# Substitutions in a nanobody designed against ribosomal protein bS20

The starting design was a 116-residue nanobody (VHH), modelled against a helical surface of small ribosomal subunit protein bS20 from Bacillota.

Target sequence: MPNIKSAEKRMKTSAIQRLRNRSRRSALKTAVKKLEKAMGTGVDKAEELLAVTMKELDQAAAAGVIHKNTAARKKSRLMKKINALKQAAAE

Starting nanobody: QVQLVESGGGLVQPGGRLRLSCAASGFTSPIYMMQWYRQSPGTERELVAAIDMQGPGTDYGDSVKGRFTISRDNAKTTVYLEMNSLKPEDTATYYCSAEAGSGEYWGRGTQVTVSS

Predicted starting complex, target first:
């Protein structure tokens, strides 16, 4: 007897879960793109966007949307880029 | 502060139509999903429609497919529910919800009553 309904406070289907996961991946890609663009135009904006992007990477990994190792590598790469940008600006 | 404000509910005759709106404000994380749920007294809350705020994609509860349409206006951070061919069994409080960051957020609801 097929029945995927549960007594939870929200119903979840595999179709909605796939939509949610795709949307979360898209939001993450957008956040990373905005940060990388901001690195080319200014340190102040880049630092603001870095905090948002690091949070989104961690939350996506916790939700299983991306692998934790993928999140860790991306965070490390972004941190290295912004640190180099801050060093150049400090001259 | 985060707010979801529903509007557009009311009393309508069977066969009629209504358009609900849900305006979102105060979010600091990207909103990736918004949904409409409904609930009648003594029943479980039911998913009506869901929309991807980041790309193309919608989903609907079986009981409303073909009659209801969810849409969005990202410039206003607003989602809509166009309800056509309304039936008495559509009578409920309709709630807007949003998923952003790690959080889930809910509006206070708007009443839709379909009665002759």
């Amino acid at each position: 007897m097929p029945n995927i309904k549960s007594a939870e406070k929200r119903m979840k289907t595999s179709a909605i879960q796939r939509l949610r996961n795709r949307s979360r991946r898209s939001a993450l890609k957008t956040a990373v793109k905005k940060l990388e663009k901001a690195m080319g135009t200014g340190v102040d904006k880049a630092e603001e966007l870095l905090a948002v992007t690091m949070k989104e990477l961690d939350q996506a990994a916790a939700a299983g949307v991306i692998h934790k190792n993928t999140a860790a590598r991306k965070k490390s790469r972004l941190m290295k880029k912004i640190n180099a940008l801050k060093q150049a600006a400090a001259e | 502060q985060v707010q979801l404000v529903e509007s557009g509910g009311g009393l309508v005759q069977p066969g009629g139509r209504l358009r609900l709106s849900c305006a979102a404000s105060g979010f600091t994380s990207p909103i990736y999903m918004m949904q409409w749920y409904r609930q009648s007294p003594g029943t479980e809350r039911e998913l009506v429609a869901a929309i991807d705020m980041q790309g193309p994609g919608t989903d609907y509860g079986d009981s409303v497919k073909g009659r209801f349409t969810i849409s969005r206006d990202n410039a206003k951070t607003t989602v809509y529910l166009e309800m056509n061919s309304l039936k008495p069994e559509d009578t409920a409080t309709y709630y807007c919800s949003a998923e952003a960051g790690s959080g889930e957020y809910w509006g206070r609801g708007t009443q839709v009553t379909v009665s002759s």

Numbering runs sequentially along each chain and follows no antibody scheme. All structures and binding outcomes here were estimated by computation, and none was measured.

In CDR1, Pro30 rested on target Glu56, Met33 lay against Leu19 and Arg20, and Tyr32 packed against Arg20, Ser23 and Arg24, hydrogen bonding to the last two. In CDR2, Asp52 met target Leu19 and hydrogen bonded to Ser23, while Gln54 covered Ser23 and Ala27. Binder Asp59 and framework Leu47 touched target Ile16. In CDR3, Glu99 formed a salt bridge with target Arg20, the Gly101 backbone hydrogen bonded to Arg24, and Ser102 contacted Gln59. This design served as the first lead.

## Round 1: S29F + G101L + E104R

With S29F + G101L + E104R, computed binding went down sharply. Binder Ser29 had grazed target Lys55 and Glu56, Gly101 had bonded to Arg24, and Glu104 had no lasting partner. The variant could not be placed reliably. Swapping an acid for arginine may be unfavorable near such a basic target, but the three effects could not be separated.

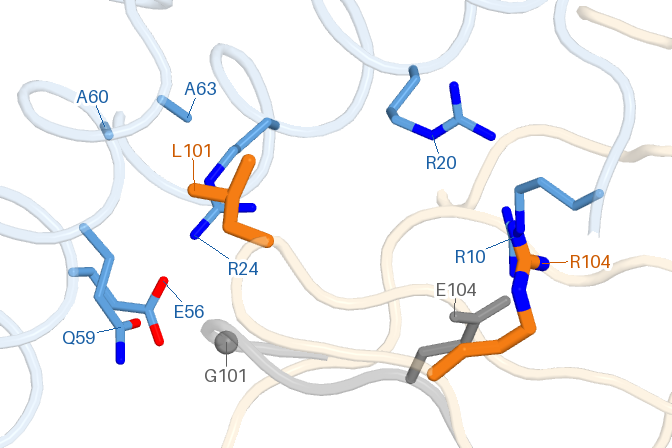
G101L and E104R laid onto the earlier pose near target Arg20, Arg24 and Glu56, with old side chains gray, new ones orange and target residues blue. Only one of the repeated predictions is pictured each time, with dashes for its possible hydrogen bonds; the text goes by what most predictions agree on, which may be fewer bonds.

## Round 2: Q54K

Q54K ranked far worse than the current lead. The neutral CDR2 glutamine had lain over target Ser23 and Ala27, whereas the lysine variant had no dependable pose. A positive charge was plausibly unwelcome on a helix already rich in arginine.

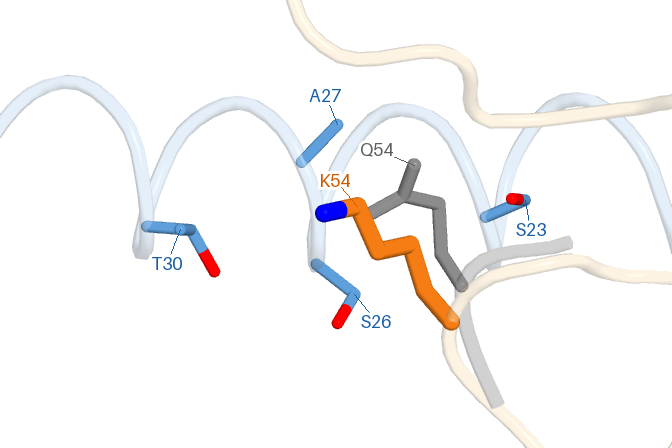
Q54K beside target Ser23, Ser26, Ala27 and Thr30.

## Round 3: P30I + Y32I + G55Y

P30I + Y32I + G55Y was expected to be a much weaker binder, and its position on the target was uncertain. It replaced the proline touching target Glu56, removed the ring spanning Arg20, Ser23 and Arg24, and added bulk at a CDR2 glycine with no regular contact. Any of these could have contributed.

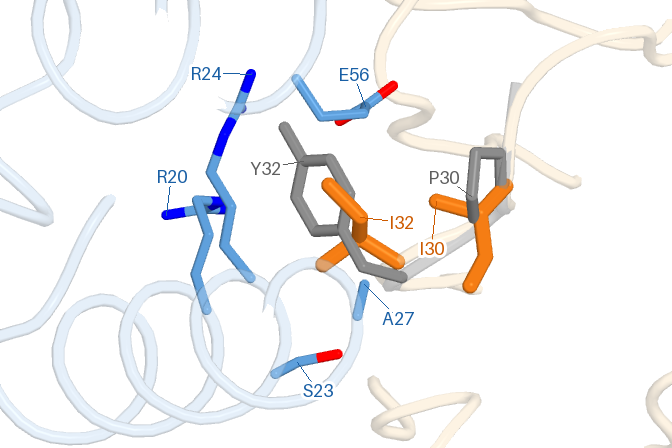
Y32I and P30I laid onto the earlier pose near target Ser23, Arg24 and Glu56.

## Round 4: P30S + Y32D + D52N

P30S + Y32D + D52N scored far below the current lead. No convincing complex emerged. Aspartate at binder position 32 might complement the target's arginines, but it lacks tyrosine's broad packing surface. The variant also gave up Pro30 and neutralized Asp52, the partner of target Ser23.

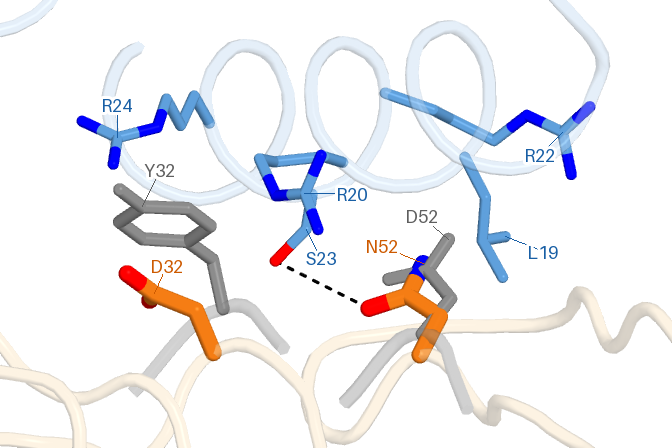
Y32D and D52N near target Leu19, Arg20, Ser23 and Arg24.

## Round 5: D52N + Q54L + G57V

D52N + Q54L + G57V was predicted to impair binding severely. These CDR2 substitutions altered two residues touching target Ser23 and put a branched side chain where glycine had brushed Leu19 and Arg22. Without a trustworthy pose, lost polarity and crowding both remained possible causes.

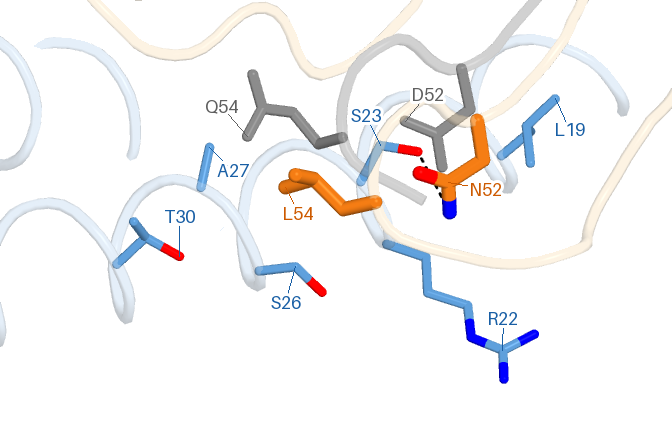
Q54L and D52N near target Leu19, Arg22, Ser23 and Ala27.

## Round 6: Y32F + G57A + G101L

Y32F + G57A + G101L ranked far better and became the current lead. Binder Leu101 traded glycine's backbone bond with target Arg24 for packing against Ala27, Leu28 and Glu56, while Ala57 now rested on target Leu19. Phe32 gave up tyrosine's hydrogen bond to Arg24 and its Arg20 contact, but still packed against Ser23 and Arg24 and kept the backbone bond to Ser23. Elsewhere, binder Leu47 left target Ile16, and Asp52 stopped packing on Ser23 while still bonding to it.

Added nonpolar contact probably outweighed these losses, although this round alone could not divide the credit. G101L had also appeared in round 1, so its companions evidently mattered.

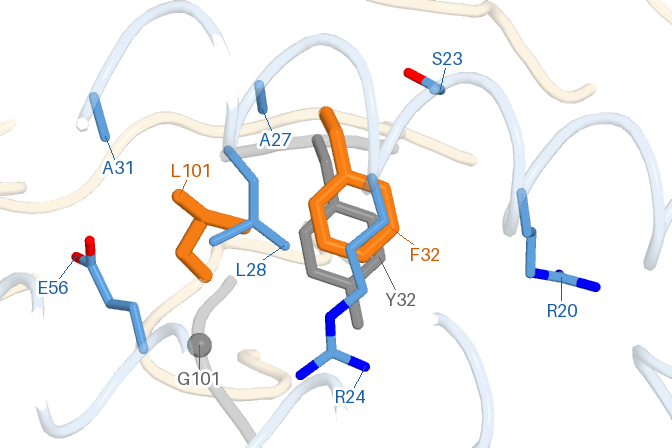
Y32F and G101L near target Ser23, Arg24, Ala27, Leu28 and Glu56.

## Round 7: L101N

Computed binding fell steeply with L101N, and no reliable pose remained. Asparagine is close to leucine in size but polar, so it likely made a poor partner for target Ala27 and Leu28.

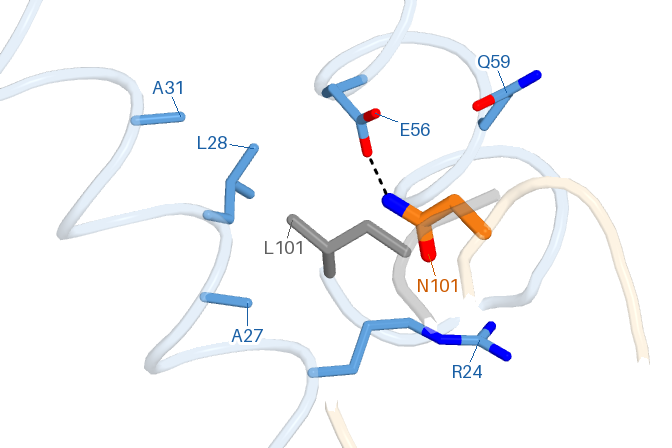
L101N near target Ala27, Leu28 and Glu56.

## Round 8: D52N + L101F + S102T

D52N + L101F + S102T scored well below the current lead. Binder Phe101 kept leucine's partners and added target Arg24 and Gln59, including a backbone bond to the latter. Thr102, like serine, only skimmed Gln59. Asn52 touched target Ser23 but lost aspartate's hydrogen bond to it and its Leu19 contact.

Binder Phe32 and Gln54 also lost interactions with Ser23, while Ala57 moved from Leu19 to Arg22 and Leu47 regained Ile16. The weaker hold around target Ser23 may have outweighed the ring's wider reach.

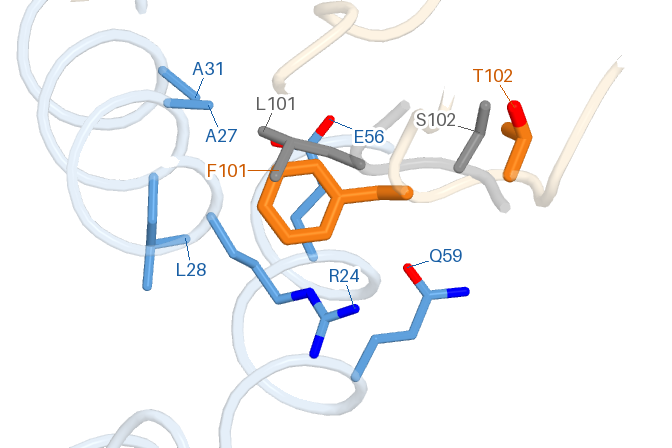
L101F and S102T near target Arg24, Leu28, Glu56 and Gln59.

## Round 9: L101G

The reversion L101G ranked far worse. Glycine recovered its backbone bond to target Arg24 but left Ala27 and Leu28 without this partner. Several starting contacts returned, while binder Gln54 lost Ser23 and Ala57 lost Leu19. As a single substitution, this showed that the gain in round 6 depended heavily on Leu101.

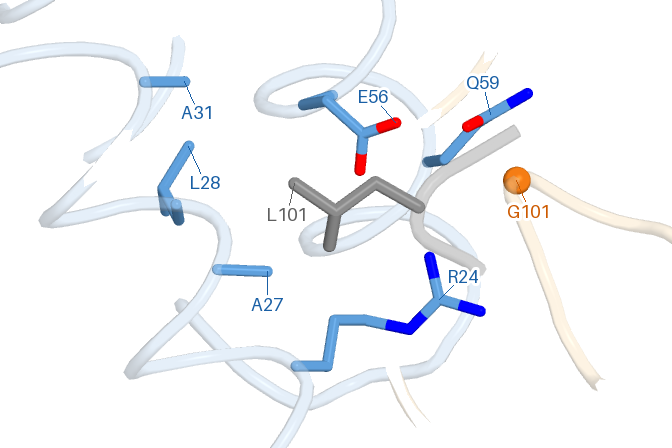
L101G near target Arg24, Ala27, Leu28 and Glu56.

## Round 10: F32Q

F32Q was expected to bind much more weakly. The CDR1 ring had lain against target Ser23 and Arg24, and with glutamine the placement became uncertain. A flexible amide probably could not replace that flat, rigid surface.

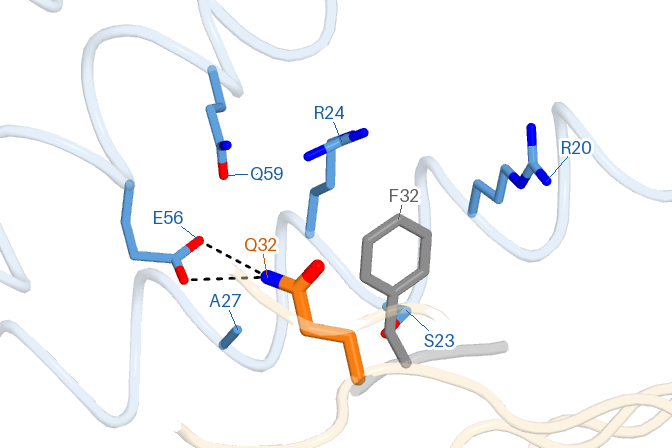
F32Q near target Arg20, Ser23 and Arg24.

## Round 11: F32Q + Q35D + L101Y

For F32Q + Q35D + L101Y, computed binding dropped a long way. Binder Gln32 retained phenylalanine's contacts here, and Asp35 turned a marginal touch on target Arg20 into a salt bridge. Tyr101 lost Ala27, but hydrogen bonded to the Arg24 backbone and packed against Arg24, Leu28, Glu56, Gln59 and Ala60. Binder Pro30 gained target Ala27, Thr30 and Ala31, while Gln54 lost Ser23. These contacts did not explain the drop, though F32Q had already been costly alone.

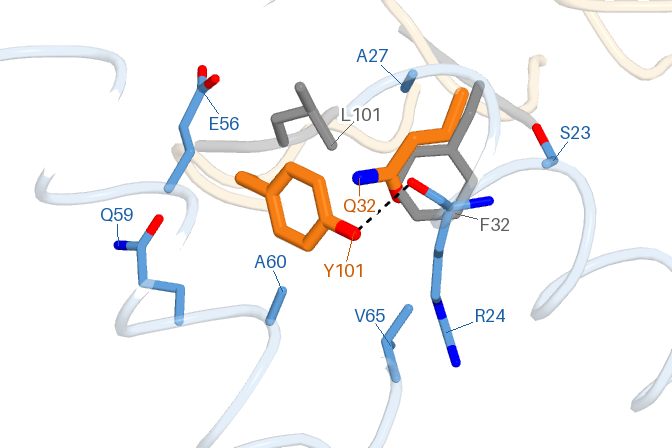
L101Y and F32Q near target Ser23, Arg24, Glu56, Gln59 and Ala60.

## Round 12: M33D

M33D was predicted to impair binding greatly, leaving no credible pose. The CDR1 methionine had packed against target Leu19 and Arg20. Although aspartate could in principle pair with arginine, a short, charged side chain presumably suited the neighboring leucine poorly.

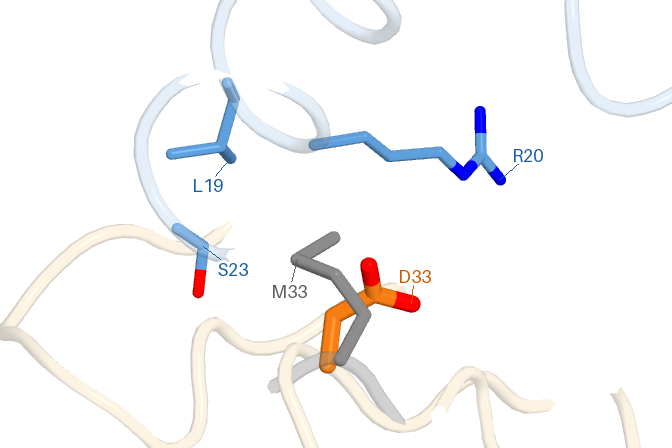
M33D laid onto the earlier pose near target Leu19, Arg20 and Ser23.

## Round 13: F32W

F32W scored far below the current lead. Tryptophan preserved the interactions with target Ser23 and Arg24 and added Arg20, so the contacts offered no explanation. The larger ring may have fitted less comfortably; being aromatic was not enough.

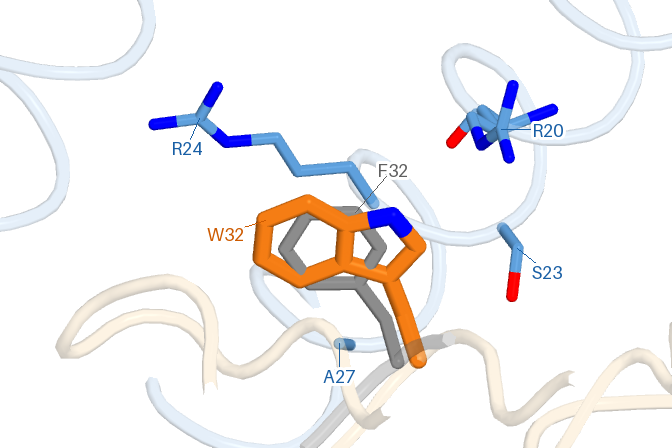
F32W near target Arg20, Ser23 and Arg24.

## Round 14: P30G

Computed binding went up with P30G, which was carried forward into the current lead. The CDR1 proline had been only lightly touching target Ala27 and Glu56, and glycine made no persistent contact. The benefit was therefore probably indirect, perhaps because a freer backbone let the loop settle.

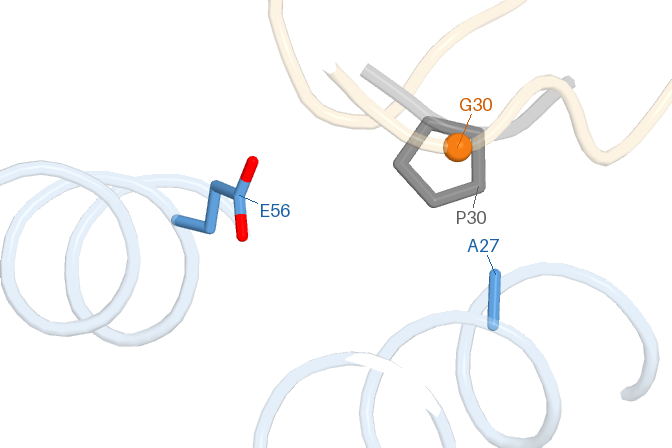
P30G near target Ala27 and Glu56.

## Round 15: F32I + A57D + L101G

F32I + A57D + L101G ranked much worse, with no dependable placement. It removed the ring beside target Ser23 and Arg24, put a charge where alanine had met Leu19, and deleted the side chain covering Ala27 and Leu28. The last change alone had been damaging in round 9.

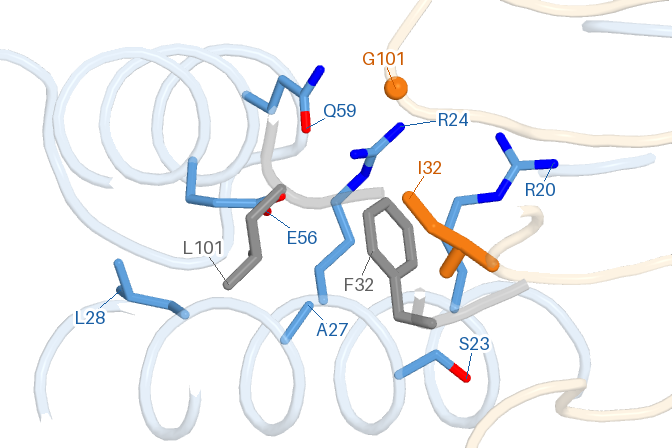
F32I and L101G near target Ser23, Arg24, Ala27 and Leu28.

## Round 16: D52P + D59S + L101V

D52P + D59S + L101V was expected to be a far weaker binder. Binder Pro52 kept target Leu19 but lost the Ser23 hydrogen bond and the Arg22 salt bridge that aspartate made in the current lead. The shorter Val101 touched Ala27 and Glu56 and bonded to Arg24 through its backbone, but missed Leu28. Binder Ser59, like aspartate, only grazed Ile16.

The nanobody shifted, costing Phe32 its bond to target Ser23, Gln54 its packing there, and Ala50 its Ile16 contact. Both the lost acid at 52 and the shorter reach at 101 were plausible causes.

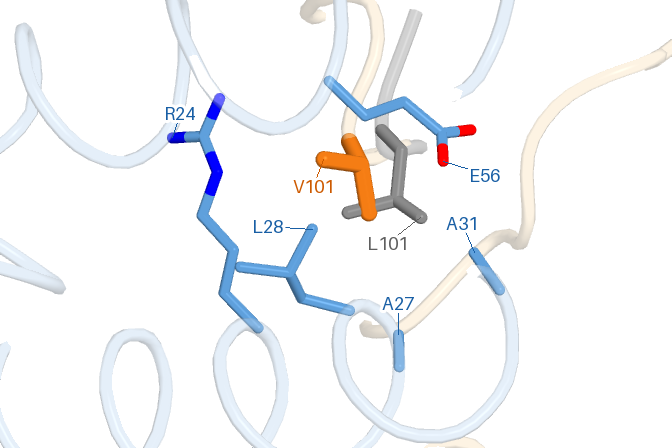
L101V near target Arg24, Ala27, Leu28 and Glu56.

## Round 17: L101G

L101G, now alongside Gly30, sent computed binding down sharply. Leucine's packing against target Ala27, Leu28 and Glu56 gave way to faint contact with Arg24, Glu56 and Gln59. Leu101 thus mattered with either residue at binder position 30.

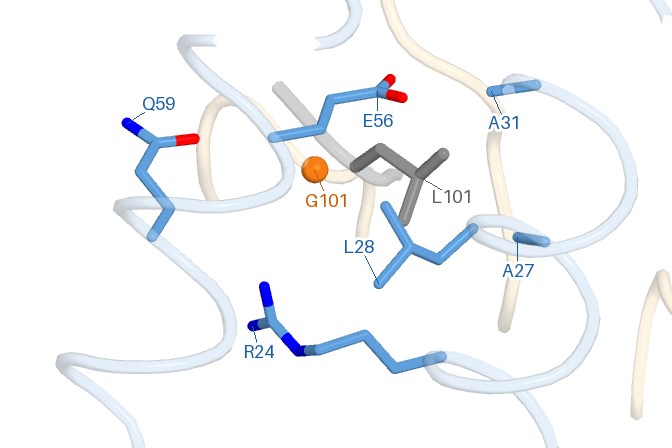
L101G near target Arg24, Leu28, Glu56 and Gln59.

## The final design and what the target favors

The best design came from round 14 and carried P30G + Y32F + G57A + G101L. It ranked far better than the start, with a confidently predicted interface.

Final nanobody: QVQLVESGGGLVQPGGRLRLSCAASGFTSGIFMMQWYRQSPGTERELVAAIDMQGPATDYGDSVKGRFTISRDNAKTTVYLEMNSLKPEDTATYYCSAEALSGEYWGRGTQVTVSS

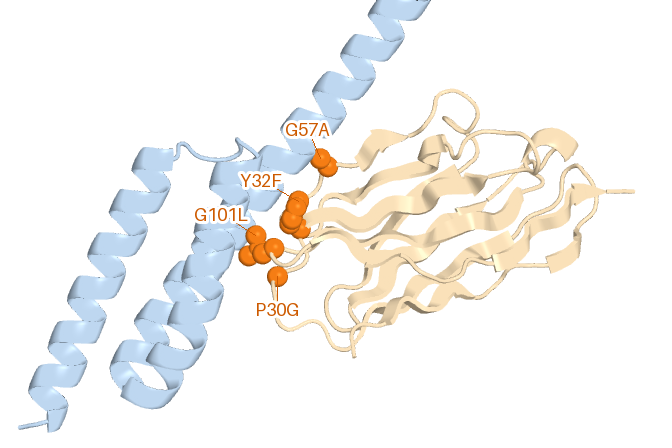
The whole final complex, with the target pale blue, the binder pale orange and side chains that differ from the start as orange spheres.

The predictions favored leucine at binder position 101, against target Ala27, Leu28 and Glu56. Glycine and asparagine fared badly alone, while valine, phenylalanine and tyrosine appeared only in poorly ranked combinations. Position 32 favored phenylalanine over glutamine or tryptophan against target Ser23 and Arg24. Nonpolar Met33 and Ala57 covered target Leu19, and Ala50 met Ile16.

Around this packing, binder Asp52 paired with target Arg22 and Ser23, Glu99 with Arg20, and Ser29 with Glu56, although none was tested alone. Neutral Gln54 lay over target Ser23, Ser26 and Ala27, and glycine was preferred to proline at binder position 30.

The predictions argued against lysine at binder position 54, aspartate at 33, and the polar replacements tried at 32 and 101. Extra contacts from larger rings did not bring a better ranking; the favored design combined moderately sized nonpolar side chains with acids facing the target's arginines.